# Designing a minibinder against a CarD-like domain

The target is a CarD-like/TRCF RNAP-interacting domain-containing protein from a Chloroflexota bacterium: MFTVGSKVVHPCYGAGTVVRIQDKSIGDTTHAYYVIDTVSRSMQLMVPVSGADDAGLRQVLNATVLREMLAACHEEPKEDEINSDLRARQTAMRELLKSGDVCEVVDVVRQLFYLNSMRPLGTVDRQLFDQGKELLAGELALSTGVDMLTAMQEVEDHLAVMLGEDSAEAEAAQ

The starting binder has 68 residues: MTEEEAWELARQIVESLKKFQKLVFDEDLEVVEITIEYDEETNEYILYLFLEASDGFYIILRLRAKAN

Predicted complex (target, then binder):
Amino acid sequence: MFTVGSKVVHPCYGAGTVVRIQDKSIGDTTHAYYVIDTVSRSMQLMVPVSGADDAGLRQVLNATVLREMLAACHEEPKEDEINSDLRARQTAMRELLKSGDVCEVVDVVRQLFYLNSMRPLGTVDRQLFDQGKELLAGELALSTGVDMLTAMQEVEDHLAVMLGEDSAEAEAAQ
Amino acid sequence: MTEEEAWELARQIVESLKKFQKLVFDEDLEVVEITIEYDEETNEYILYLFLEASDGFYIILRLRAKAN
């Protein structure tokens, strides 16, 4: 399915590039693995070729599609979109961040950005917010070929539109 | 740092991972291999920790430390 140089997304660990396909012997059988450098470069993944679809490994979306999905950040969440039960919301958001679905990740990030605009996020919400932004920026960076810092700025720019702010002011506020 | 200090750091990281791995990775992981390489271009040690998940999935952590 994928080849060396393929840009892929793991639903839990984010975007990366297939740097090699490597055989590994486990017991008396040999299996092929994708070796993936994640955008963080502090982590590599080895995913069995035969189980890659079941693991949720997918190709990075093109930049046009990603930007259309990011545009959802321009609109404030409605009152009834945000679950008032803190623990239920955090549990659900954790699962959405692991879904591999960009639209669901955008929705989590959009809601947490809105909450952060009203008062500082608590520790768990801050972790979810940062994780979601990193997932989006990582995929965007690989899709567009820019570094992670530039991609994160673009994510922040989309969020800032919700409040009518320029990206530089929104980045400083966070 | 020296190579001996890099190996001691690796041991300390493994002990910490045993305590906190579920908080970081949301999975039961086992460290199955540790290697250290020296990168002459950057004058760094590169620490590789191989973590095995269920299903034959692996995570390889790659950490860099400046050598002396």

All structures and outcomes here come from computational prediction, and none has been tested in the laboratory.

The site centres on an exposed strand of the target. The binder's third strand runs alongside it, with Tyr58, Ile60 and Arg62 making backbone hydrogen bonds to target Met46, Gln44 and Ser42, respectively. The alternate binder side chains, Phe57, Ile59 and Leu61, cover a patch that includes target Tyr13 and Met43. Nearby, binder Phe25 hydrogen-bonds through its backbone to target Tyr13, and binder Asp26 forms a salt bridge with target Lys98.

Each mutant is compared with its parent, the best design so far, and its mutations are carried forward only if it comes out ahead.

## The end of the first helix and its neighbours

The first mutant changes binder aspartate 26 to threonine and glutamate 27 to tryptophan, and computed binding goes down. In the parent, these loop residues provide the salt bridge to target Lys98 and a glancing contact with target Tyr13. The mutant cannot be placed reliably on the target. Either the lost charge or the added bulk could be responsible.

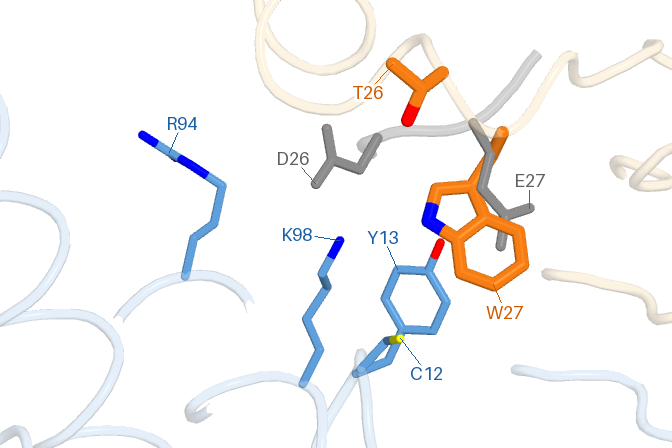
Aspartate 26 to threonine and glutamate 27 to tryptophan, overlaid on the parent's pose, with old side chains gray, new ones orange, and target Cys12, Tyr13, Arg94 and Lys98 blue. Only one of the repeated predictions is pictured each time, with dashes for its possible hydrogen bonds; the description keeps to bonds found in a majority of the models.

Changing phenylalanine 25 to leucine and aspartate 55 to glutamate leaves predicted affinity about the same. Phe25 had its backbone bond to target Tyr13, and loop residue Asp55 grazed target Pro48; neither replacement keeps a lasting contact. The Asp26 salt bridge also goes, but binder Phe20 now meets target Ser42 and Met43, and binder Leu23 meets target Tyr13. The gains and losses may cancel.

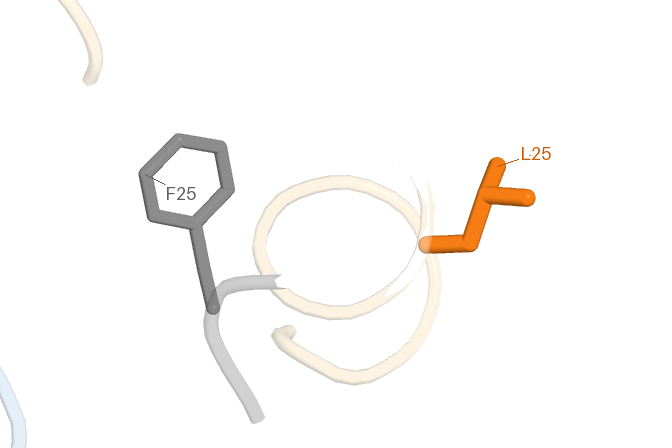
Phenylalanine 25 to leucine, with the parent overlaid on the mutant's pose.

With phenylalanine 25 to methionine and phenylalanine 57 to arginine, the modelled interface deteriorates. The parent's Phe57 rests against target His10, Tyr13, Leu45 and Val47, whereas the mutant has no well-defined binding mode. A charge on this largely nonpolar patch is a plausible cause, although the helix mutation may contribute.

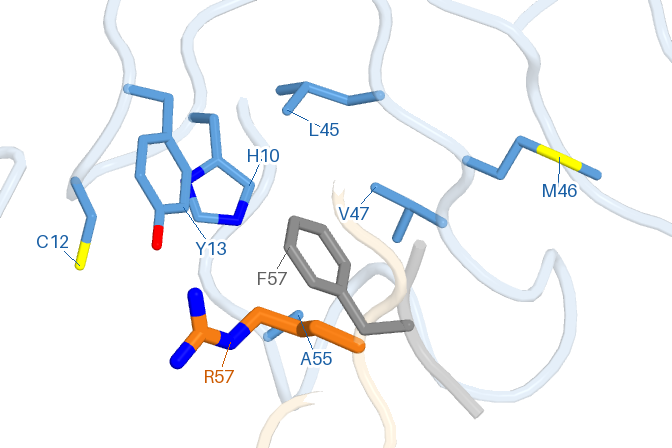
Phenylalanine 57 to arginine, among target residues including His10, Tyr13, Leu45 and Val47.

## The paired strand

Mutating isoleucine 60 to valine makes no appreciable difference to computed binding. Both residues pair with the backbone of target Gln44 and lie against Gln44 and Met46. Both are also beta-branched and suit a strand, so the extra carbon seems dispensable. Elsewhere, binder Glu33 gains a salt bridge to target Lys24 and binder Phe50 reaches target Met46, while Phe57 loses target Leu45. The parent stays.

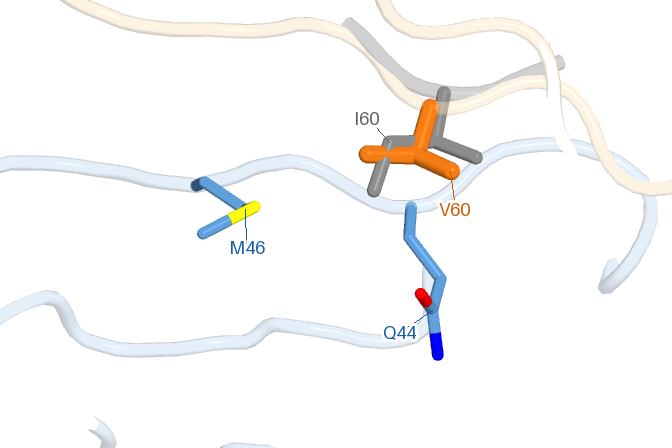
Isoleucine 60 to valine, beside target Gln44 and Met46.

One position earlier, isoleucine 59 to methionine comes out behind in the prediction. Ile59 sits against target Tyr13 and Met43, and with methionine the binder's placement becomes uncertain. Since both are hydrophobic, shape probably matters: methionine is longer, more flexible and less inclined to form a strand.

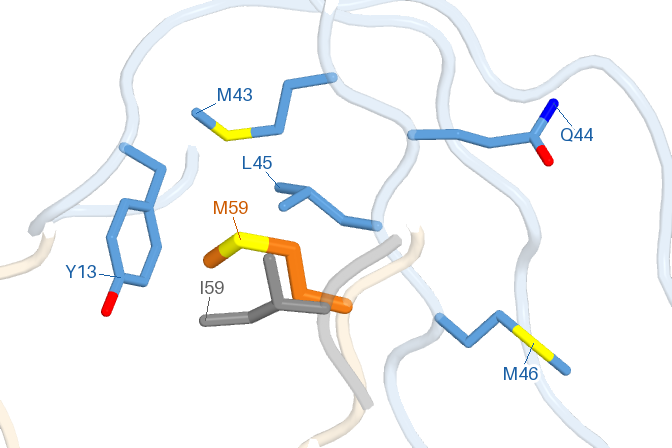
Isoleucine 59 to methionine, with target Tyr13 and the stretch from Met43 to Met46.

The next mutant combines phenylalanine 25 to leucine with tyrosine 58 to phenylalanine, and predicted affinity is higher. Phe58 keeps the tyrosine's contacts with target Lys24, Tyr33 and Met46, including the backbone pairing, so the hydroxyl appears unnecessary. Leu25 makes no persistent contact and the Asp26 salt bridge is lost, while binder Phe20, Leu23 and Ile59 gain target Ser42, Tyr13 and Leu45, respectively. The earlier, neutral Leu25 mutant points toward Phe58 as the cause, but it also carried Glu55, so neither mutation is isolated. Both pass into the new parent.

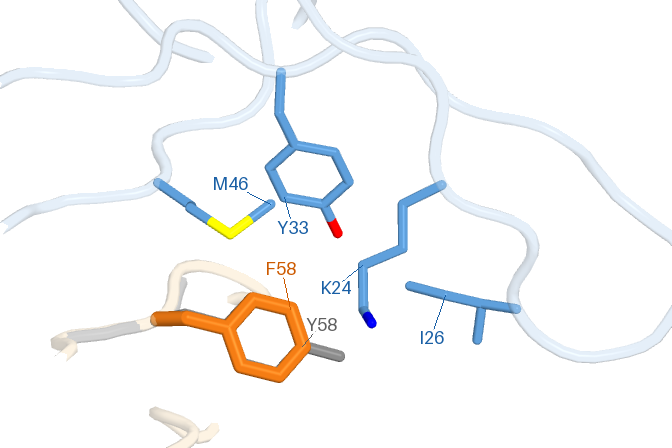
Tyrosine 58 to phenylalanine, with target Lys24, Ile26, Tyr33 and Met46.

On this parent, phenylalanine 57 to tyrosine lowers predicted affinity. Phe57 here leans on target Tyr13, and the mutant has no dependable position on the target. The only addition is a hydroxyl, which may be hard to accommodate on a mostly nonpolar surface.

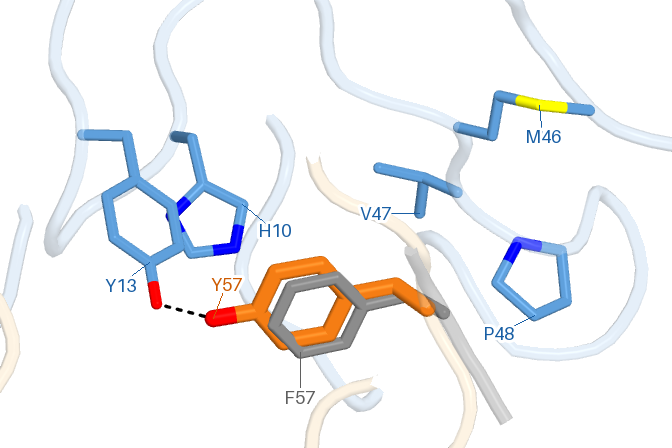
Phenylalanine 57 to tyrosine, near target His10, Tyr13, Val47 and Pro48.

Changing phenylalanine 58 to histidine makes the modelled interface deteriorate. The phenyl ring lies against target Lys24, Tyr33 and Met46, but no convincing complex emerges with histidine. Its smaller, more polar ring is probably a poorer cover for the nonpolar parts of those side chains.

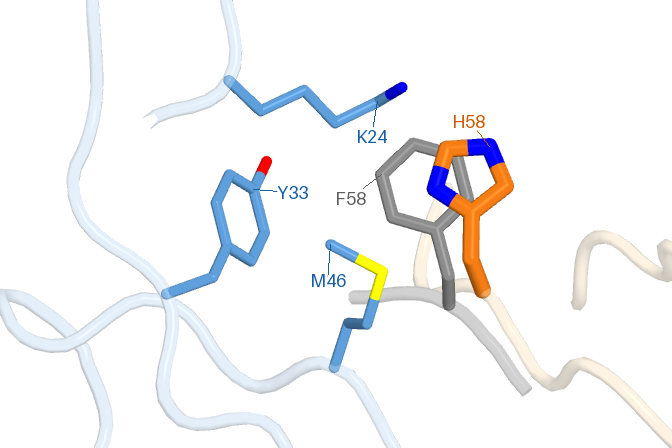
Phenylalanine 58 to histidine, overlaid on the parent's pose beside target Lys24, Tyr33 and Met46.

With phenylalanine 57 to lysine, computed binding goes down. The ring that met target Tyr13 is gone, and the binder's position is unresolved. This single mutation supports what the arginine mutant suggested: the patch seems to disfavor a charged side chain at 57.

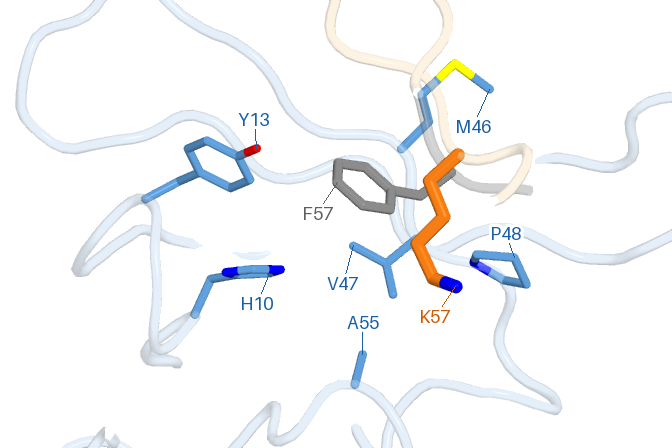
Phenylalanine 57 to lysine, overlaid on the parent's pose near target His10, Tyr13 and Val47.

## The two ends of the strand

A mutant carrying leucine 61 to lysine and arginine 62 to histidine comes out far behind in the prediction. In the parent, Leu61 covers target Met43, while Arg62 hydrogen-bonds to the backbone of target Arg41 and pairs with target Ser42. The mutant gives no trustworthy arrangement to inspect. Histidine may be too short to reach Arg41, and lysine may cover Met43 less well, but their effects cannot be separated.

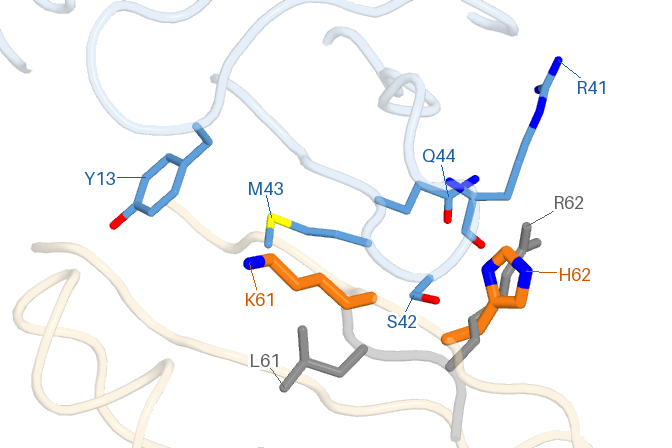
Leucine 61 to lysine and arginine 62 to histidine, overlaid on the parent's pose near target Arg41, Ser42 and Met43.

For phenylalanine 20 to isoleucine together with leucine 61 to tyrosine, predicted affinity is lower. Helix residue Phe20 and strand residue Leu61 converge on target Met43, and Phe20 also touches target Ser42. Reshaping both may spoil that shared fit, though the mutant's geometry is too uncertain to show how.

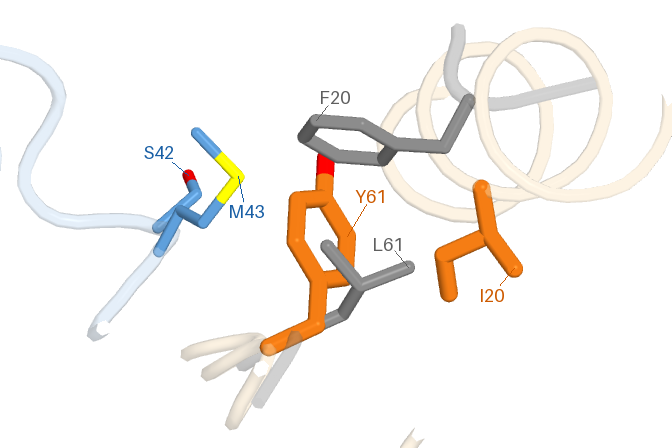
Phenylalanine 20 to isoleucine and leucine 61 to tyrosine, with target Ser42 and Met43.

Pairing phenylalanine 57 to valine with leucine 61 to lysine sends computed binding down. The parent's side chains meet target Tyr13 and Met43, respectively, and the mutant settles into no clear pose. Valine may be too short, but lysine, present in both this mutant and the His62 mutant, is equally suspect.

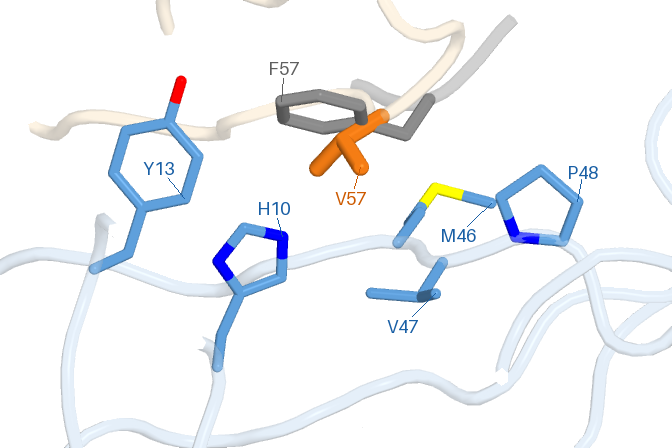
Phenylalanine 57 to valine, near target His10, Tyr13, Val47 and Pro48.

With phenylalanine 57 to leucine, the modelled interface improves. Leu57 keeps the contact with target Tyr13 and adds target Val47. An aromatic ring is evidently not required, and a branched nonpolar side chain of this length may fit the patch more closely. This mutant becomes the parent.

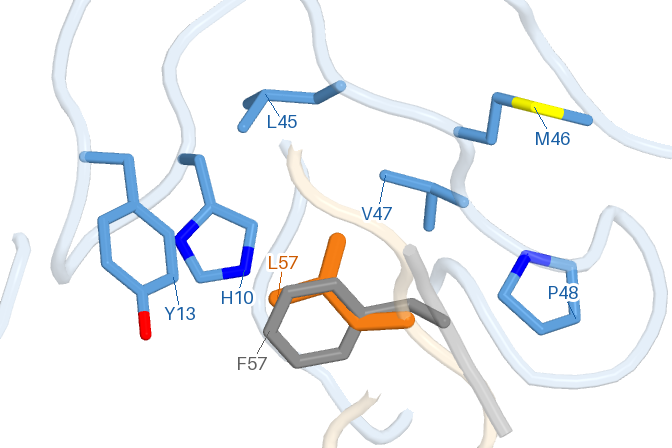
Phenylalanine 57 to leucine, among target residues including His10, Tyr13, Leu45 and Val47.

## The face of the first helix

When leucine 23 to valine is combined with leucine 61 to arginine, predicted affinity is much higher. The binder shifts on the target. Whereas Leu23 lay on target Tyr13, Val23 sits against Val124 and Gln127 in the target's helical region and makes a backbone hydrogen bond to target Arg94. Arg61 retains leucine's contact with target Met43, and also rests on target Ser42 and hydrogen-bonds to its backbone. Arginine's nonpolar stem and polar tip may suit this double role, so positive charge alone is unlikely to explain the Lys61 mutants.

In the shifted pose, binder Phe20 trades target Ser42 for Gln131, and binder Gln21 touches and hydrogen-bonds to target Tyr13. Binder Leu57 and Ile59 lose target Val47 and Leu45, respectively. The broader role of the helix may explain the gain, but neither mutation can be credited alone. Both are kept.

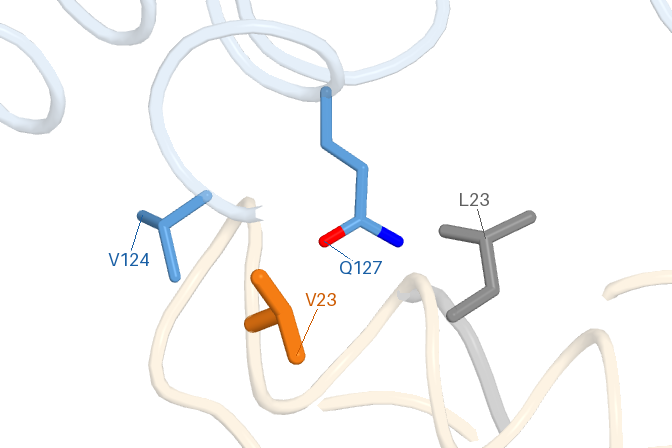
Leucine 23 to valine, with the parent overlaid on the mutant's pose beside target Val124 and Gln127.

Mutating leucine 17 to glutamine, in the same helix, makes computed binding go up. Leu17 has no consistent contact with the target, and Gln17 only brushes target Tyr13 and Met43, so the contacts do not explain the gain. The mutation is retained.

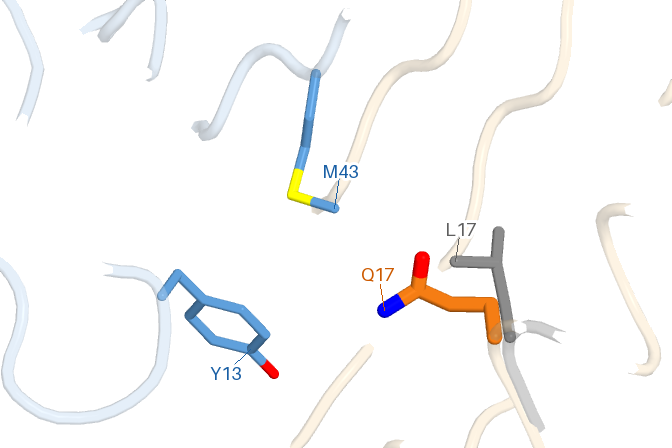
Leucine 17 to glutamine, near target Tyr13 and Met43.

## The interface as a whole

The best design carries Gln17, Val23, Leu25, Leu57, Phe58 and Arg61. Its interface is modelled with confidence, and it comes out far ahead of the starting binder in the prediction.

Its sequence is: MTEEEAWELARQIVESQKKFQKVVLDEDLEVVEITIEYDEETNEYILYLFLEASDGLFIIRRLRAKAN

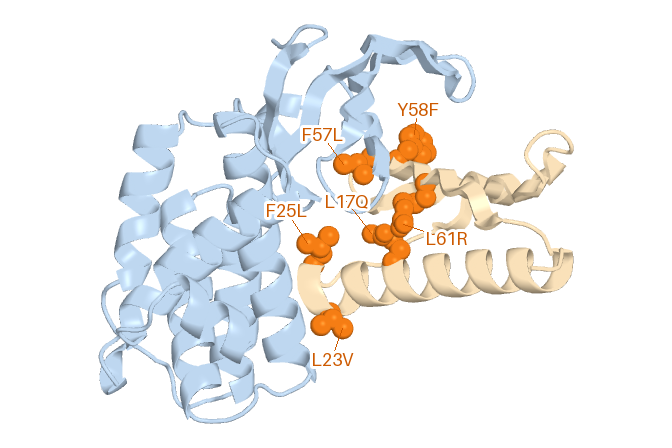
The final complex, with the target pale blue, the binder pale orange, and side chains that differ from the start as orange spheres.

The predictions favor a binder strand that pairs with target Met46 and Gln44 through positions 58 and 60. Along it, they favor leucine at 57 against target His10, Tyr13 and Val47; phenylalanine at 58 against target Lys24, Ile26, Tyr33 and Met46; and isoleucine at 59 against target Tyr13 and Met43. Position 60 accepts isoleucine or valine, and Phe50 on the binder's second strand adds cover for target Lys24 and Met46.

They also favor arginine at 61, reaching the backbone of target Ser42, together with a small nonpolar valine at 23. In this arrangement the binder's helix spans two regions of the target: Phe20, Gln21 and Leu25 gather around target Tyr13, Leu25 also meets target Lys98, and Val23 and Val24 lie on the patch formed by target Val124, Gln127 and Gln131.

The predictions disfavor a positive charge or a tyrosine at 57, histidine at 58 and methionine at 59. Lysine or tyrosine at 61, histidine at 62, valine at 57, isoleucine at 20 and the Thr26–Trp27 loop also call for caution, although each of these mutations appears only alongside another.